Tuning a nanobody against the bacterial protein BJP36_29955

The target is BJP36_29955, a bacterial protein of the UPF0235 family, and the sequence used here may be one domain of it. The site of interest spans strands, helices and loops, and mixes hydrophobic side chains with charged ones.

Target sequence: MKRRVQVKPNSKHQKIEDSDDGTLKVHLKSPPVDGKANQELIELLAQRFKVPKSRIQIKSGLSSRNKLIEINTNA

Starting nanobody (VHH): EVQLVESGGGLVQPGGSLTLSCAASGFTFSRTWMAWYRQAPGKKRELVAFIDSAGNTAYMDSVKGRFTISRDNAKNSVYLQMNSLRAEDTAVYYCAALLRSRIEPSWGQGTLVTVSS

Folding the sequences together gives this model.
């Protein structure tokens, strides 16, 4: 399953919101340093979908607020 | 308060069919992503099927083509049609709501499915 994600770093609280167009808006506490924000995003989505972190892959946009994420549902 | 009540579990022979139902309340169902998870004894809970608010679905590979997730927004209900059941499908099945205001899924109590000859 693939989803577009818009990341909002430096937020006070972690939050996940659905947009009307199917994009996930994900608020992260981490600064926009790709390694930290990307790690937090993967951890948060793994918690959201209750899957191991290895099931969450950033397919594009590693250094961008606009990312394509794959959630592998193959347990 | 979020409530998810699963029903329809039971004992079924291999190759058989079963329909699980989940009645939901306490949140805006039509805007909420829903899923079925399962947990076999001694194993981790795993995602089986997913349906978003627009009706798009995804399945784990081992159930694809055998299981169908569906929703009825008028009845605040989500369903799992399980066909061609195998012994490996034996598990407690959980309805889950992926609420916008929460990171973790909200869970039902589970319904047991046993596939045995």
């Amino acid at each position: 399953m693939k989803r577009r994600v818009q990341v909002k770093p430096n937020s006070k609280h972690q939050k996940i919101e659905d947009s009307d167009d199917g994009t996930l808006k994900v608020h992260l506490k981490s600064p926009p340093v790709d390694g930290k924000a990307n790690q937090e995003l993967i951890e948060l989505l793994a918690q959201r979908f209750k899957v191991p972190k290895s099931r969450i892959q950033i397919k594009s946009g590693l250094s961008s607020r606009n990312k394509l994420i794959e959630i592998n549902t193959n347990a | 308060e979020v409530q998810l009540v699963e029903s329809g579990g039971g004992l079924v022979q291999p190759g058989g069919s079963l329909t699980l139902s989940c009645a939901a309340s306490g949140f805006t169902f039509s805007r909420t992503w829903m899923a079925w998870y399962r947990q076999a004894p001694g194993k981790k809970r795993e995602l089986v099927a997913f349906i978003d608010s627009a009706g798009n679905t995804a399945y784990m590979d081992s159930v694809k083509g055998r299981f169908t997730i569906s929703r009825d927004n008028a009845k605040n209900s989500v369903y799992l049609q399980m066909n061609s059941l195998r012994a490996e499908d034996t598990a407690v099945y959980y309805c889950a709501a992926l609420l916008r205001s929460r990171i973790e899924p909200s869970w039902g109590q589970g319904t047991l499915v046993t596939v045995s000859s």

Residues are numbered sequentially along each chain, without an antibody numbering scheme, and CDR1 to CDR3 are the nanobody's variable loops. All structures and effects on binding come from a computer model's assessment of the interface, not from measurement. Each trial changes the baseline, the best design so far, and is compared with it.

Trial 1. R102K and I103Y alter the binder's CDR3. The model cannot place the starting design reliably, so the old residues have no assignable contacts. The variant is a poorer predicted binder and is dropped. Its placement is also uncertain, so contacts cannot explain the result.

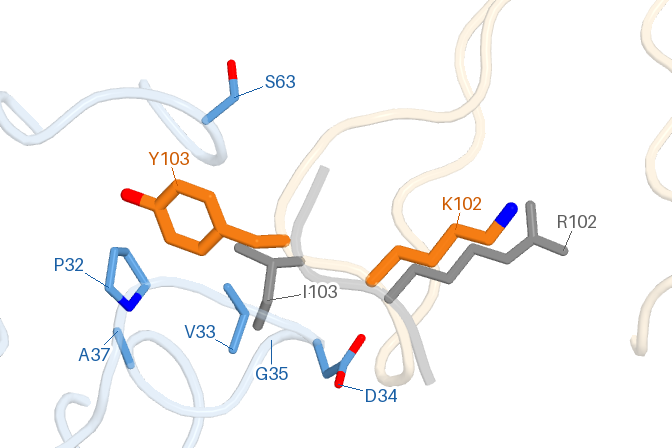
Binder changes R102K and I103Y near target P32, V33 and D34, with old side chains in gray overlaid on the new pose, new ones in orange and target residues in blue. Throughout, dashed lines are the polar contacts of just the one model drawn; the description keeps to bonds found in a majority of the models.

Trial 2. L98W enlarges a CDR3 side chain and P105A removes a proline from that loop, neither with known contacts. The pair is predicted to be harmful and is set aside. No dependable pose emerges to show why.

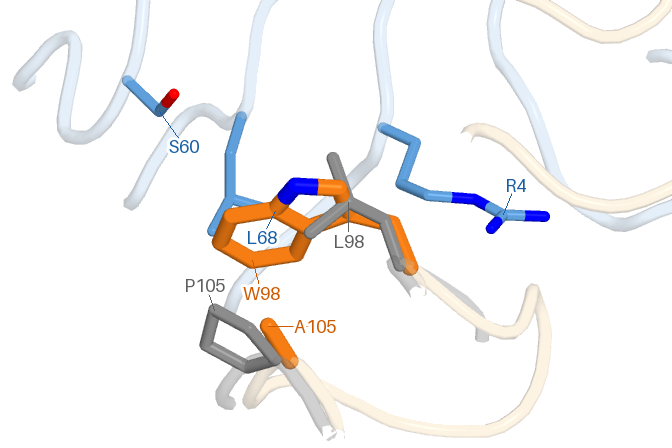
Binder changes L98W and P105A, with target R4, S60 and L68.

Trial 3. L98W is now paired with W33Q in CDR1, again without known contacts. By the model, this variant is less likely to bind. Its pose is too uncertain to interpret, and the starting design remains the baseline.

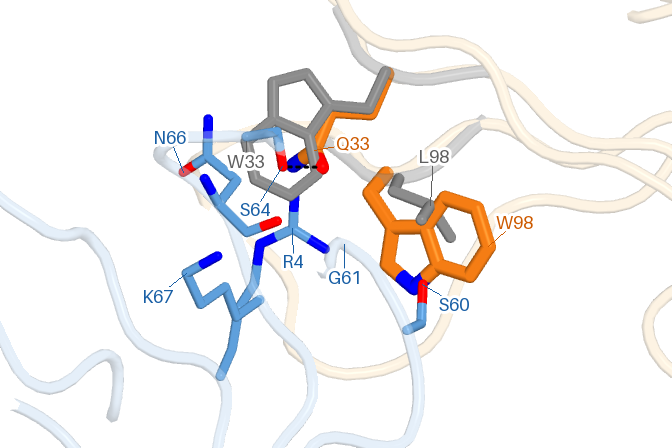
Binder changes W33Q and L98W, with target R4, S60, N66 and K67.

Trial 4. R100S and E104H replace two charged CDR3 residues whose partners are unknown. The result is expected to be a stronger binder and becomes the baseline. A credible pose appears, with binder S100 hydrogen-bonding to the backbone of target D18 and binder H104 resting against target Q47. A smaller, less charged loop may settle here more easily, though either change could be responsible.

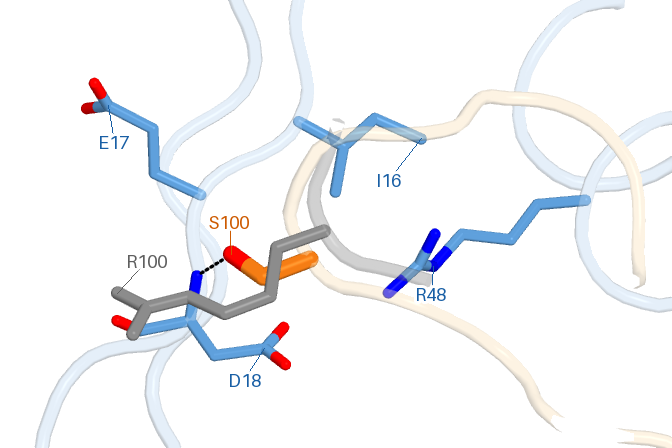
Binder change R100S, with target I16, E17, D18 and R48.

Trial 5. F50V shrinks a CDR2 residue that touches target M1 and F49, while I103M replaces one lying against target I16, L44 and Q47. Together they are predicted to be very harmful, and neither is kept. The pose becomes unreliable. Valine may lack the ring's reach, and flexible methionine may fit less snugly than branched isoleucine.

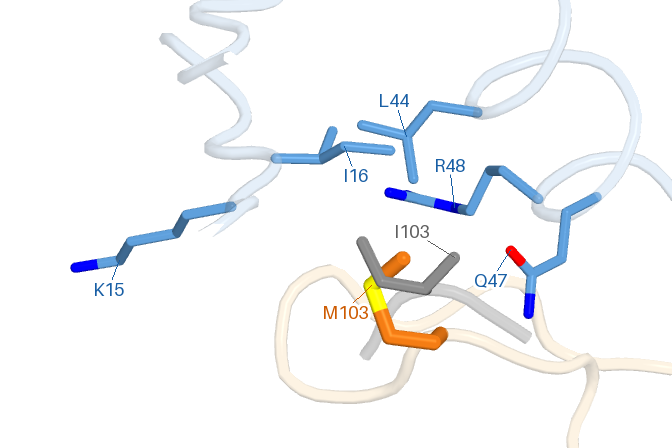
Binder change I103M, with target I16, L44 and Q47.

Trial 6. W33Y and F50Y keep both binder positions aromatic. The tryptophan contacts target R3, L24 and F49, and the phenylalanine contacts target M1 and F49. This is a poorer predicted binder, so the baseline stands. The model no longer settles on a placement, perhaps because tyrosine hydroxyls are costly to bury against a largely hydrophobic patch.

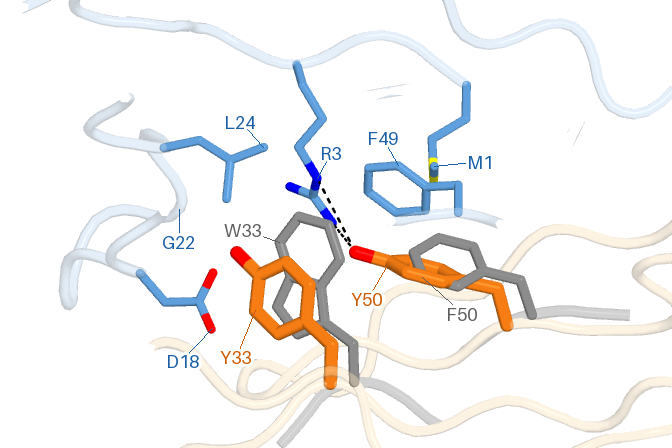
Binder changes W33Y and F50Y, with target M1, R3, L24 and F49.

Trial 7. A58W enlarges a CDR2 residue touching target M1, and I103Q puts an amide where isoleucine meets target I16, L44 and Q47. The model finds the variant much less likely to bind, and it is discarded. With no trustworthy pose, crowding by tryptophan and loss of isoleucine's hydrophobic packing are both plausible causes.

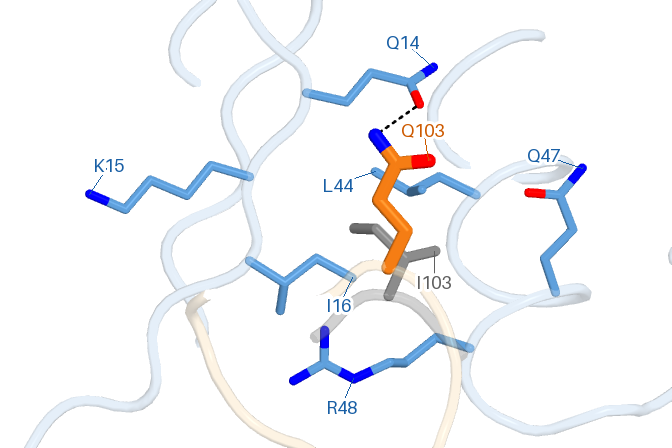
Binder change I103Q, with target I16, L44 and Q47.

Trial 8. Y59D changes a CDR2 residue with a backbone hydrogen bond to target T73, and S100F replaces the serine bonded to target D18. The pair is predicted to be harmless but offers no clear gain, so it is not adopted. Binder D59 only grazes T73, while F100 lies against target E17 and D18. Binder W33 trades target L24 for M1, and binder F50 gains target I71 and T73. The added packing may offset the lost hydrogen bonds.

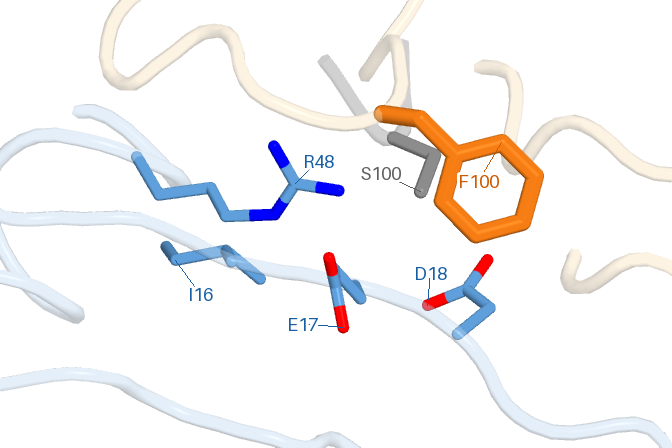
Binder change S100F, with target E17 and D18.

Trial 9. Y59L alters the same partner of target T73, while L98E replaces a leucine that touches target F49 and has a backbone hydrogen bond to target R48. A much weaker binder is expected, and the baseline is unchanged. No reliable pose remains. Burying glutamate's charge beside the F49 ring is a likely cost, even with an arginine nearby.

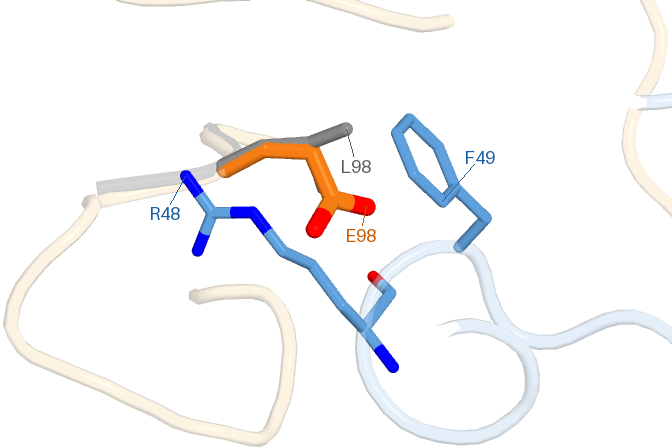
Binder change L98E overlaid on the earlier pose, with target R48 and F49.

Trial 10. W33M replaces the tryptophan lying on target R3, L24 and F49, and S101Y enlarges a CDR3 serine that just brushes target I16. The variant is a far better predicted binder, and both changes enter the baseline. Binder M33 only skims R3 and F49, Y101 forms a backbone-to-backbone hydrogen bond with I16, and L98 gains packing against target R48. A slimmer residue at binder position 33 may let CDR3 seat better, or tyrosine may favor a strand-like backbone. The trial cannot separate these effects.

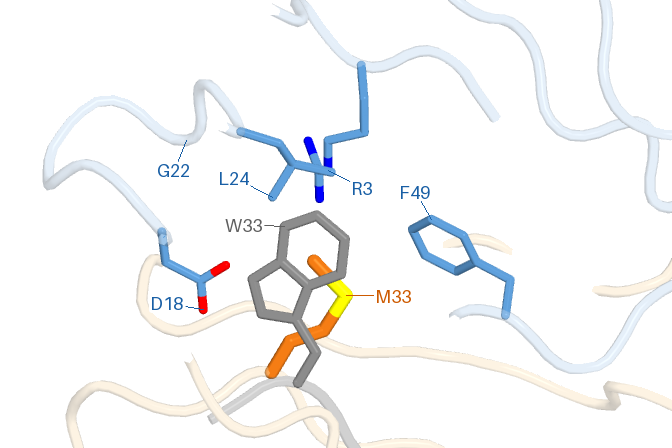
Binder change W33M, with target R3, L24 and F49.

Trial 11. D52E lengthens the CDR2 acid that forms a salt bridge with target R3, and S100R restores arginine where serine touches and hydrogen-bonds to target D18. These changes are predicted to be harmful and are left behind. Binder R100 keeps the D18 contacts, but E52 loses the salt bridge and rests on target M1. Packing against target F49 passes from binder Y37 to F50. The longer acid probably misplaces its charge, though arginine may also contribute.

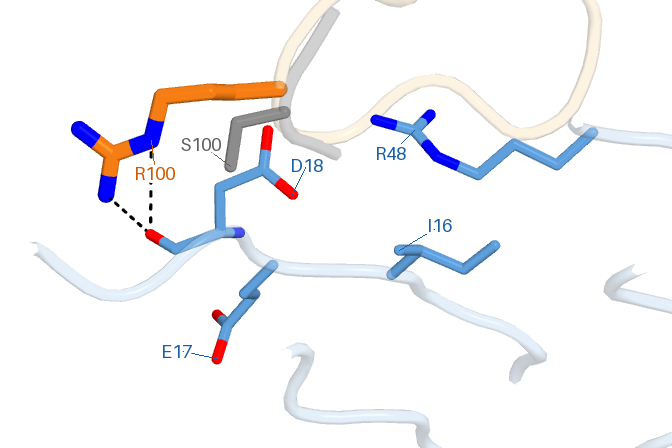
Binder change S100R, with target E17, D18 and R48.

Trial 12. R31K swaps a CDR1 residue that scarcely reaches target D18, and L98Q replaces the leucine nestled against target R48 and F49. By the model, the variant is far less likely to bind, and it is dropped. Its placement is uncertain. Since glutamine is neutral, this result and trial 9 suggest that losing leucine's hydrophobic surface matters even without added charge.

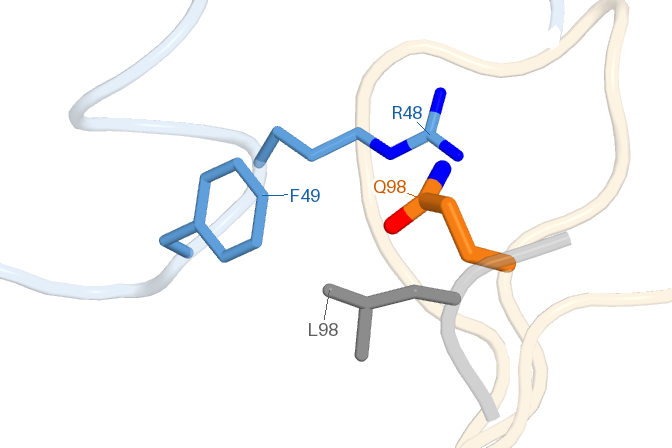
Binder change L98Q, with target R48 and F49.

Trial 13. F50H puts a polar ring where phenylalanine meets target M1, and P105A removes the proline resting on target R48. This is a much poorer predicted binder, so the baseline holds. The complex loses its defined pose. Histidine may suit the methionine poorly, and alanine may leave CDR3 too flexible.

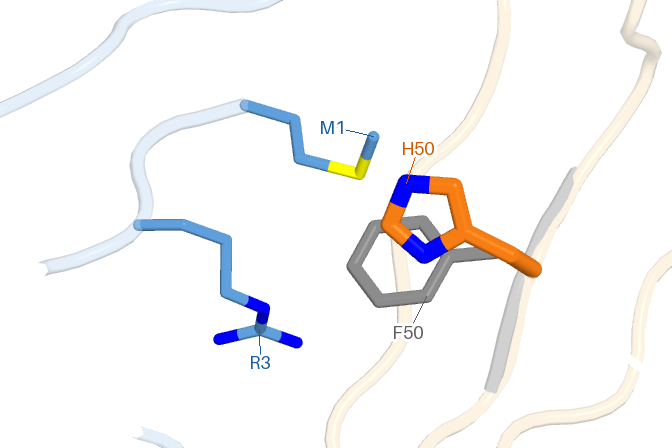
Binder change F50H overlaid on the earlier pose, with target M1 and R3.

Trial 14. L99E adds charge to a CDR3 position with a backbone hydrogen bond to target R48. I103S shortens the side chain now touching target Q14, K15, I16 and L44. The combination is predicted to be very harmful and is rejected. The model cannot place it confidently, plausibly because serine cannot cover I16 and L44, although the new charge may also interfere.

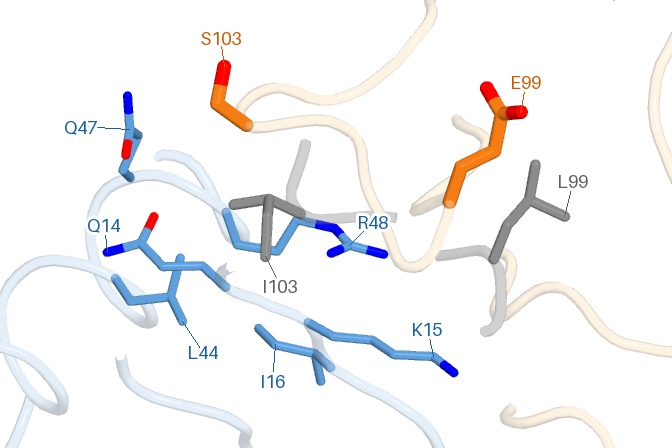
Binder changes L99E and I103S, with target I16, L44 and R48.

Trial 15. F50N replaces the ring touching target M1 with a small amide, and Y59F removes the hydroxyl from the residue with a backbone bond to target T73. The variant is expected to be a much weaker binder and is not kept. Its pose is unresolved. Losing binder F50 seems the likelier cause, since position 59 gives up tyrosine in trial 8 without a net penalty.

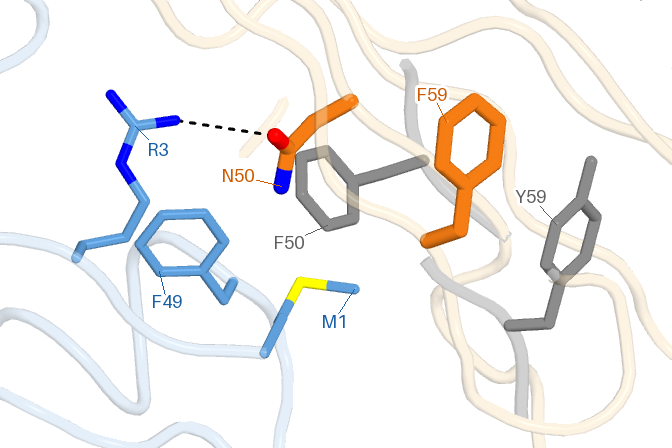
Binder changes F50N and Y59F, with target M1, R3 and F49.

Trial 16. Y59S and L99V shrink residues that make backbone hydrogen bonds to target T73 and R48, respectively. The pair is predicted to be helpful and is carried forward. Both bonds persist, and new packing joins binder F50 to target I71, binder D52 to target R3, and binder M60 to target R55. Smaller side chains may allow a closer fit while the backbone keeps its bonds.

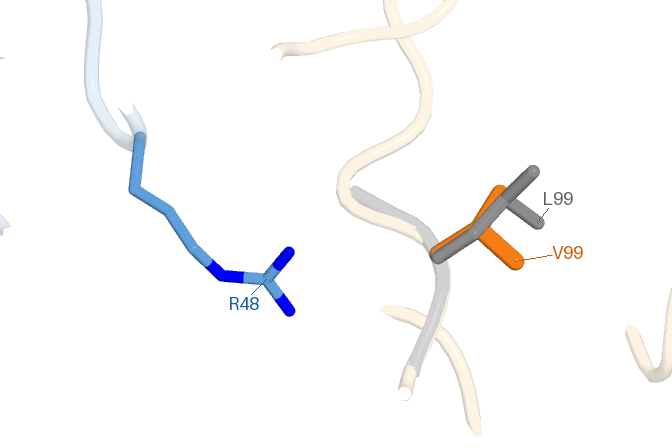
Binder change L99V, with target R48.

The best design overall comes from trial 16 and carries W33M, Y59S, L99V, R100S, S101Y and E104H. It is a far better predicted binder than the start, with a confidently modelled interface.

Final sequence: EVQLVESGGGLVQPGGSLTLSCAASGFTFSRTMMAWYRQAPGKKRELVAFIDSAGNTASMDSVKGRFTISRDNAKNSVYLQMNSLRAEDTAVYYCAALVSYRIHPSWGQGTLVTVSS

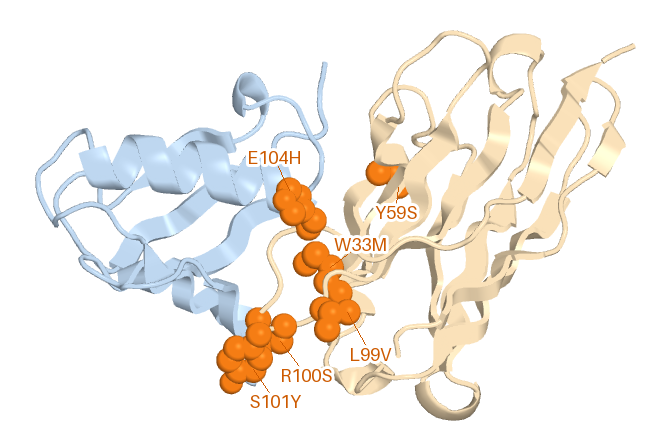
The final complex, with the target in pale blue, the binder in pale orange and side chains that differ from the start as orange spheres.

Against this target, the predictions favor well-fitted hydrophobic side chains: binder F50 on target M1 and I71, binder L98 on target R48 and F49, and binder I103 on target I16 and L44. Around them, they favor a flexible methionine at binder position 33, a small alanine at 58, proline at 105, and a short aspartate at 52 to pair with target R3.

The favored CDR3 also uses backbone hydrogen bonds, linking binder L98, V99 and R102 to target R48 and binder Y101 to target I16. Small, polar binder S100 meets target D18, and binder H104 meets target Q47. Outside that loop, binder S59 and D61 hold target T73, binder Y37 bonds to the backbone of target F49, and binder R31 forms a salt bridge with target D20. Compact side chains appear to suit binder positions 59 and 99.

The predictions argue against polar replacements at binder positions 50, 98 and 103, where even the other hydrophobic residues tried fare poorly, and against a longer acid at 52 or bulk at 58. Because every trial pairs two changes, each of these single-position preferences remains an inference.